The surface this nanobody covers is a helical face of the PTS system cellobiose-specific IIA component from Erysipelotrichaceae, where small and hydrophobic residues lie among polar and charged ones. Every structure and outcome here is a prediction, with no binding measurement behind it.

Target sequence: MNEVDLTQKIEQRLLMIVAHAGDANAKVFDAIDEYESGDTERAYAILDEAQKELLIAHRSQYELMNEEAQGEEIVPSILMIHAMDICMNAANSIQYTKRLIALLETKK

Starting nanobody: EVQLVESGGGLVQPGRSLTLSCAASGFLFSSYVNGWYRQAPGKQRELVAALADRIIWYADSVKGRFTISRDNAKNSIYLQMNSLRPEDTALYYCAALDLRTLYEYWGQGTQVTVSS

Predicted complex (target, then binder):
Amino acid sequence: MNEVDLTQKIEQRLLMIVAHAGDANAKVFDAIDEYESGDTERAYAILDEAQKELLIAHRSQYELMNEEAQGEEIVPSILMIHAMDICMNAANSIQYTKRLIALLETKK
Amino acid sequence: EVQLVESGGGLVQPGRSLTLSCAASGFLFSSYVNGWYRQAPGKQRELVAALADRIIWYADSVKGRFTISRDNAKNSIYLQMNSLRPEDTALYYCAALDLRTLYEYWGQGTQVTVSS
């Protein structure tokens, strides 16, 4: 596989990671909406869905790291930096929202 | 005000084609990660195709049949759907992710139904 083909495949995977992590983060807002409407069970279900979607992104990141450990030269890119940032953001958003809902439930 | 409006959905027979379009106002698609998602009844929303700059990604289930594109002059993205199958039946959404704020804008969705 030539260098151009490898670069395109890496960038396509990074784009997929970014999109899945973005959708996972969007689900957190959906869960907040459900909680505000009084459906706490649905809110937690959506947060679980967000976590599962984020796992797809994490699995793809792990595969990329495994390819690098096998000697593939991977040059950092702007898209790689964004993929890492949005995954961290989505993970934090999910965990923070779970803790916030739990806190609000103790005050009922 | 930021708005995404999908159009082009409908009822079609298996094997036929549809083109979905999504027009944006209040921001430029070229500055965002663009995506098409779909949600079938009782299922999780899934990513179908994504576009950022010159980079494109497709889900395996649609690769070779669907094509995402962007027209910057019309500030619109498209999803050309060929060889449609009943399994493609879903509510289709366009989305734009702002990598600076990590906020994602969504349309209301357009229904695609593929049946005999």

Numbering is sequential along each chain and follows no antibody scheme. At the start, the binder's CDR2 loop lies near target Glu11 to Met16, and CDR3 reaches target Gly22, His82, Ile86 and Asn89. The framework also takes part, with Arg45 forming a salt bridge to target Asp23. Each trial mutates the template, meaning the best design so far, which is replaced only when a variant scores above it.

Trial 1 changes isoleucine 55 to tyrosine in CDR2, where the isoleucine rests against target Glu11, Gln12 and Leu15. The variant scores below the template. It cannot be placed reliably on the target, perhaps because the ring fits poorly in the isoleucine's space.

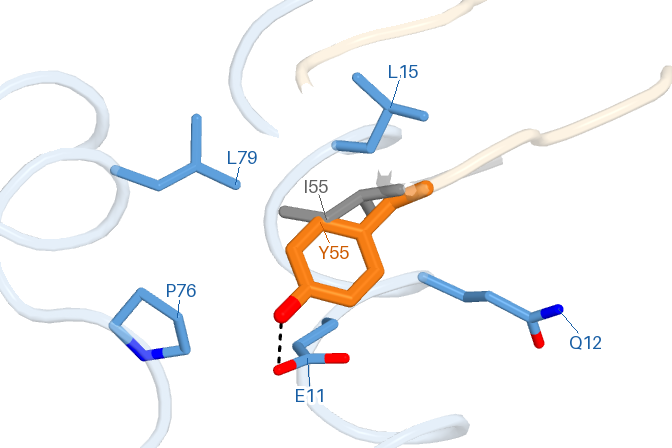
Isoleucine 55 (old side chain, gray) to tyrosine (new, orange), with target Glu11, Gln12, Leu15, Pro76 and Leu79 in blue. Only one of the repeated predictions is pictured each time, with dashes for its possible hydrogen bonds; only those that persist from model to model count as bonds in the text.

Trial 2 mutates alanine 50 to leucine, at a CDR2 position touching target Leu15. This is expected to be a weaker binder. Its placement is uncertain, and the larger side chain may crowd the target helix.

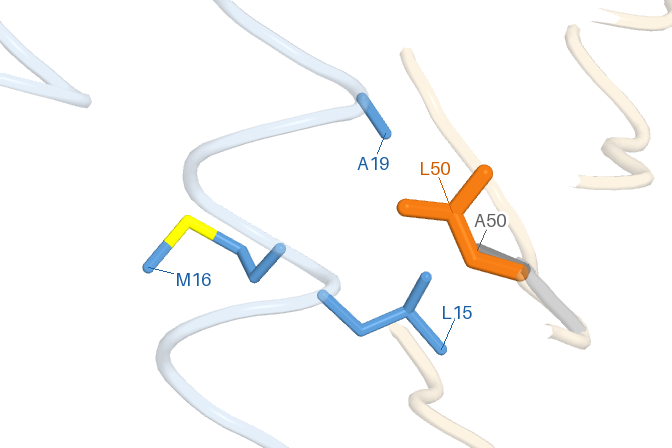
Alanine 50 to leucine, overlaid on the template's pose beside target Leu15, Met16 and Ala19.

Trial 3 takes phenylalanine 29 to leucine in CDR1, where it has no lasting target contact. The variant scores about level with the template. Leucine also stays off the target, which probably explains the tolerance, though binder Ala52 settles against target Leu15.

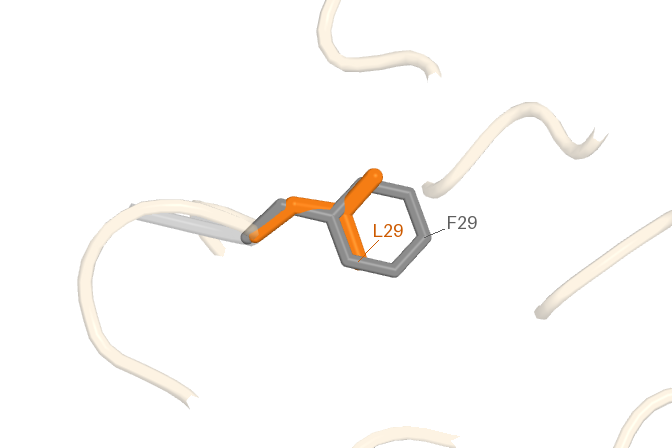
Phenylalanine 29 to leucine, with no target residue near enough to draw.

Trial 4 changes leucine 102 to methionine in CDR3, where the leucine lies against target Ile86 and Asn89. Predicted binding is essentially unchanged. Methionine keeps both contacts and its backbone hydrogen-bonds to target Asn25, so these two hydrophobic chains seem interchangeable.

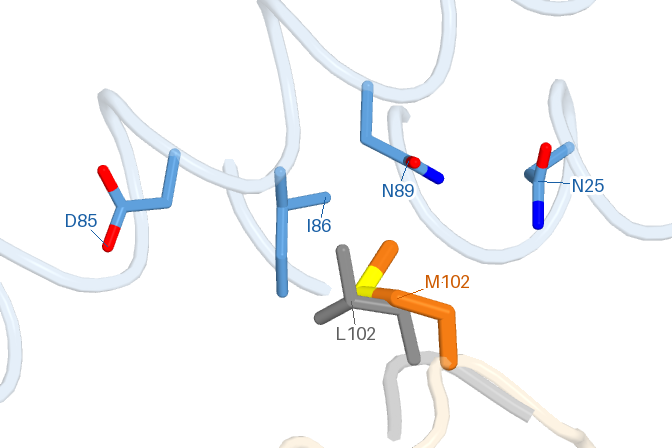
Leucine 102 to methionine, with target Asn25, Asp85, Ile86 and Asn89.

Trial 5 mutates isoleucine 55 to leucine, at the contact with target Glu11, Gln12 and Leu15. It scores below the template, and no dependable binding geometry emerges. Since an isomer loses ground as tyrosine does, isoleucine's branching near the backbone may matter.

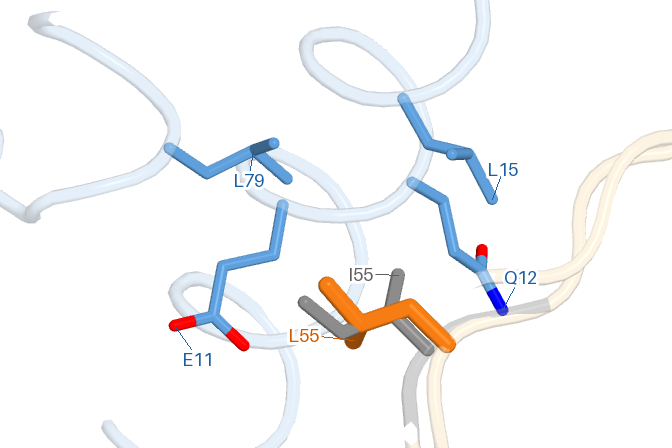
Isoleucine 55 to leucine, with target Glu11, Gln12, Leu15 and Leu79.

Trial 6 combines leucine 51 to tyrosine in CDR2 with leucine 97 to tyrosine in CDR3. The first leucine grazes target Leu15, and the second sits on target Gly22. A weaker binder is expected, and its position on the target is unresolved. A ring at 97 may be too bulky so near the helix, but either mutation could be responsible.

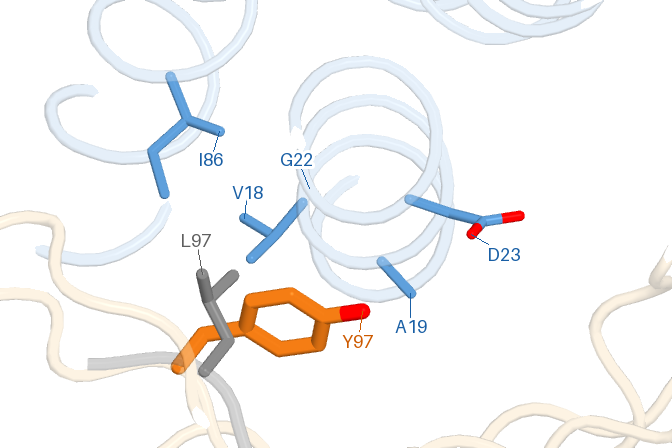
Leucine 97 to tyrosine, with target Val18, Ala19, Gly22, Asp23 and Ile86.

Trial 7 changes leucine 102 to histidine, replacing the side chain that meets target Ile86 and Asn89. The variant scores far above the template and takes its place. His102 keeps those contacts, adds target Asp85, and hydrogen-bonds to Asn89 and, through its own backbone, to Asn25. Binder Leu97 gains target Val18, while binder Ile56 loses its backbone hydrogen bond to target Gln12. A ring that can both pack and hydrogen-bond probably suits this partly polar patch.

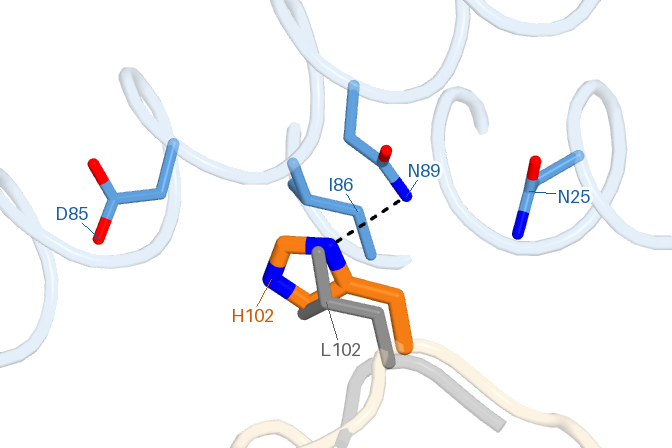
Leucine 102 to histidine, with target Asn25, Asp85, Ile86 and Asn89.

Trial 8 mutates arginine 100 to aspartate, at a CDR3 position with no consistent target contact. Expected binding stays about the same. Aspartate only brushes target His82, so the position seems too peripheral for a charge reversal to matter.

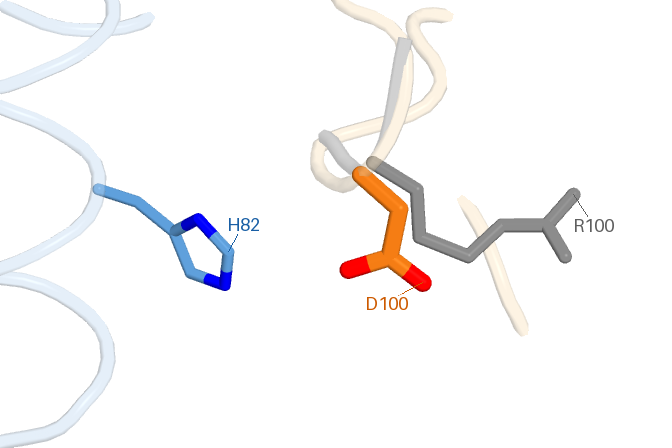
Arginine 100 to aspartate, with target His82.

Trial 9 takes histidine 102 to arginine, where the histidine engages target Asn25, Asp85, Ile86 and Asn89. This is expected to be a weaker binder. Arginine forms a salt bridge with Asp85 but lacks both hydrogen bonds to the asparagines, and binder Leu97 loses target Ile86. The charge pair apparently cannot replace the ring's fit.

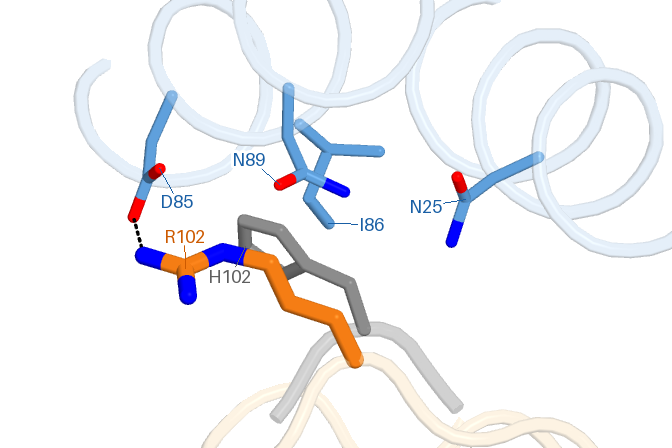
Histidine 102 to arginine, with target Asn25, Asp85, Ile86 and Asn89.

Trial 10 changes tyrosine 103 to glutamate in CDR3, where the ring leans on target Phe29. The variant roughly ties with the template. The Phe29 contact disappears, and binder Leu97 leaves target Val18 and Gly22. Gains elsewhere may compensate: binder Glu104 meets Gly22 and hydrogen-bonds to target Asn25, and binder Ile56 regains its bond to target Gln12.

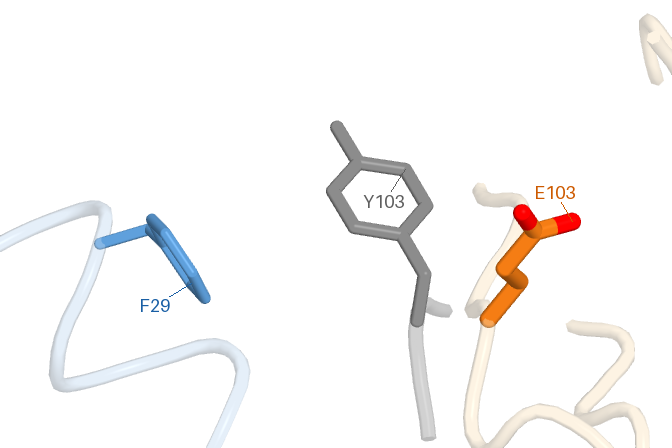
Tyrosine 103 to glutamate, with target Phe29.

Trial 11 mutates glutamate 104 to serine in CDR3, where the carboxylate lies close to target Asp23. The result is expected to be a stronger binder and becomes the template. Serine only skims target Gly22 and Ala26, so relief of charge repulsion is the likely benefit. A close approach between two positive residues, binder Arg45 and target Lys27, also disappears.

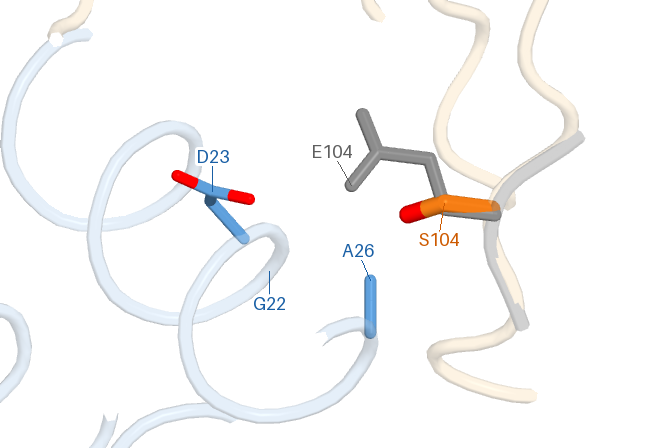
Glutamate 104 to serine, with target Gly22, Asp23 and Ala26.

Trial 12 pairs aspartate 53 to arginine in CDR2 with histidine 102 to leucine. The aspartate has no regular target partner, whereas the histidine contacts target Asn25, Asp85, Ile86 and Asn89. The pair scores far below the template. Arg53 stays off the target, and Leu102 loses the Asp85 contact and the Asn89 hydrogen bond, although binder Gln44 gains a bond to the backbone of target Glu49. Trial 7 points to histidine's removal as the likely cause, without ruling out a cost from Arg53.

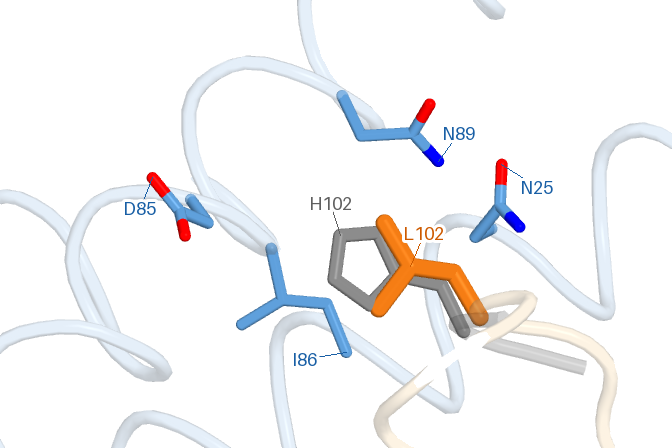
Histidine 102 to leucine, with target Asn25, Asp85, Ile86 and Asn89.

Trial 13 changes isoleucine 56 to asparagine, at a CDR2 position in faint contact with target Gln12 and Leu15. Predicted binding hardly moves. Asn56 hydrogen-bonds to Gln12 through its own backbone, which seems to add little.

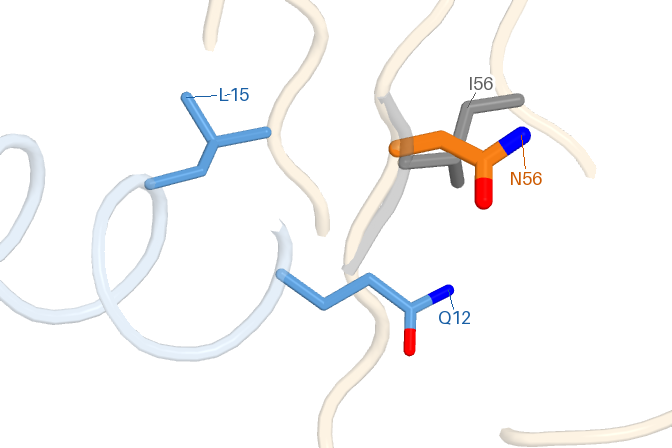
Isoleucine 56 to asparagine, with target Gln12 and Leu15.

Trial 14 takes serine 104 to aspartate, where serine lightly touches target Gly22 and Ala26. A much weaker binder is expected. Aspartate makes the same light contacts, but binder Leu97 loses Gly22, His102 loses its bond to target Asn25, and Tyr103 leaves target Phe29. Negative charge near target Asp23, held on a shorter chain than glutamate's, plausibly unsettles the loop.

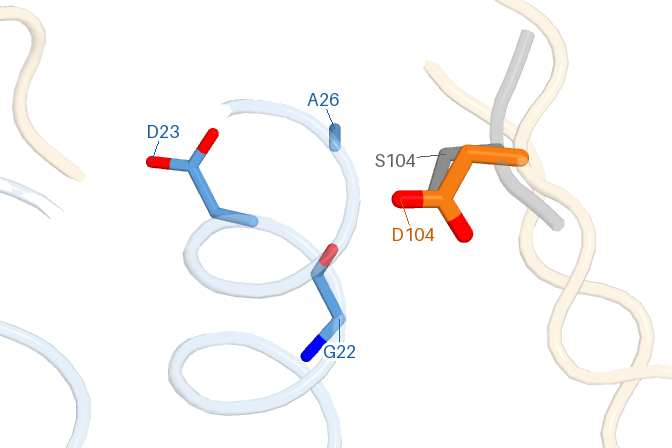
Serine 104 to aspartate, with target Gly22, Asp23 and Ala26.

Trial 15 combines leucine 51 to isoleucine with histidine 102 to tyrosine. The leucine grazes target Leu15, and the histidine meets target Asn25, Asp85, Ile86 and Asn89. The variant scores about even with the template. Ile51 still grazes Leu15, and Tyr102 keeps histidine's partners but hydrogen-bonds to target His82 instead of Asn89. Binder Ile55 loses target Gln12, and binder Arg45 again nears target Lys27. Another polar ring appears acceptable at 102, though the two mutations are not separated.

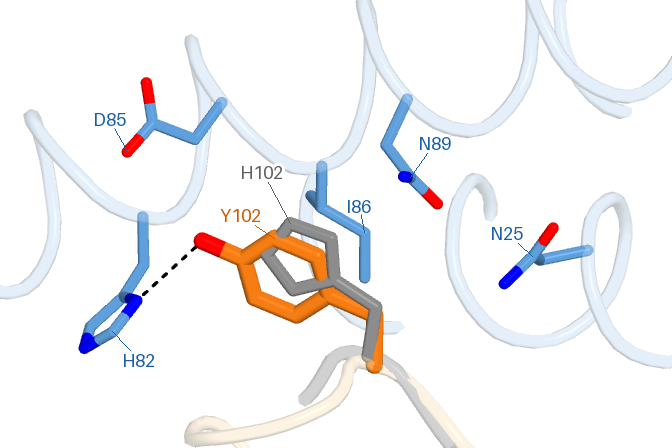
Histidine 102 to tyrosine, with target Asn25, His82, Asp85, Ile86 and Asn89.

Trial 16 mutates isoleucine 56 to serine, at the marginal contact with target Gln12 and Leu15. No clear change in binding is predicted. The serine's backbone bonds to Gln12, while binder Trp57 loses contact with that residue. As with asparagine, the side chain at 56 seems unimportant.

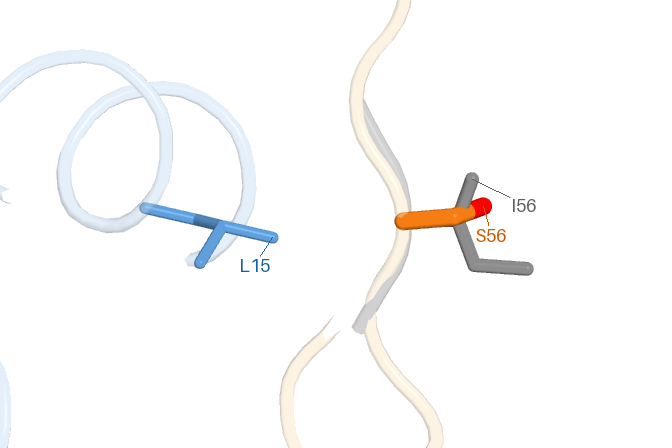
Isoleucine 56 to serine, with target Leu15.

Trial 17 makes two CDR2 mutations, alanine 52 to leucine and tryptophan 57 to glycine. The alanine just reaches target Leu15, and the tryptophan lies against target Gln12 and Met16. This variant scores above the template and replaces it. Leu52 packs against Leu15, while Gly57 only brushes Leu15 and Met16. The added hydrophobic contact may outweigh the lost ring, or removing the ring may help the loop settle. Neither mutation is tested alone.

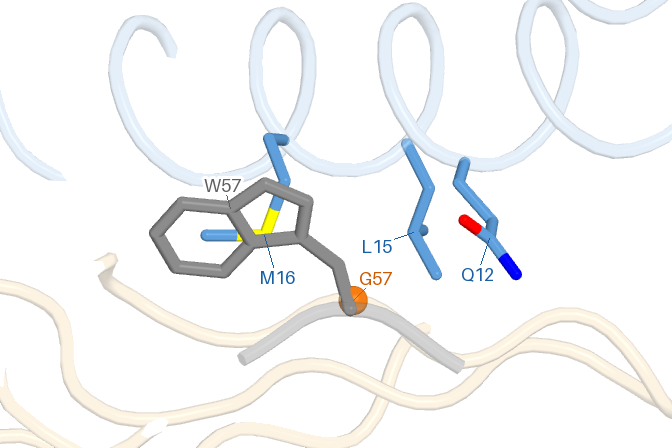
Tryptophan 57 to glycine, with target Gln12, Leu15 and Met16.

The best design overall comes from trial 17 and carries Leu52, Gly57, His102 and Ser104. It scores far above the start, and its interface is predicted with confidence.

Final nanobody: EVQLVESGGGLVQPGRSLTLSCAASGFLFSSYVNGWYRQAPGKQRELVAALLDRIIGYADSVKGRFTISRDNAKNSIYLQMNSLRPEDTALYYCAALDLRTHYSYWGQGTQVTVSS

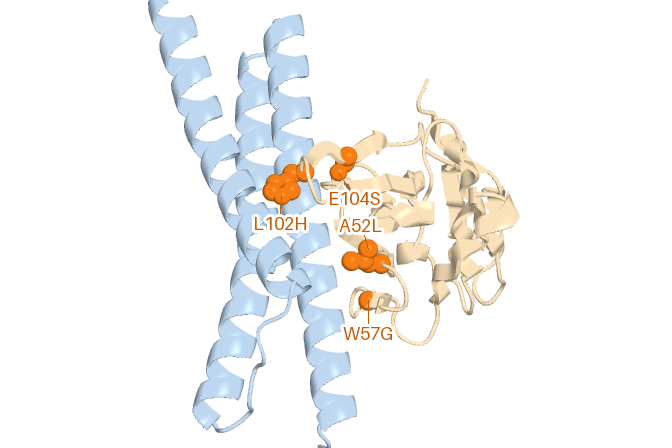
The final complex, with the target pale blue, the binder pale orange and side chains that differ from the start as orange spheres.

Against this target, the predictions favor a polar ring at binder position 102, facing target Asp85, Ile86 and Asn89. Histidine has the best support, and tyrosine is a possible alternative. At 104, near target Asp23, they favor small, neutral serine. Around target Leu15 they favor binder Ala50 and Ile55, with Leu52 and Gly57 as a pair.

In the modelled complex, binder Leu97 also covers target Val18, Gly22 and Ile86, and binder Leu99 meets target His82. Framework Tyr37, Leu47 and Trp106 line the target helix from Met16 to Ala26, and Arg45 forms salt bridges with target Asp23 and Asp30, though no trial varies these four or Leu99. Binder positions 29, 56, 100 and 103 tolerate the substitutions tried.

The predictions disfavor an acid at 104, leucine or arginine at 102, leucine at 50, leucine or tyrosine at 55, and tyrosines at 51 and 97 together.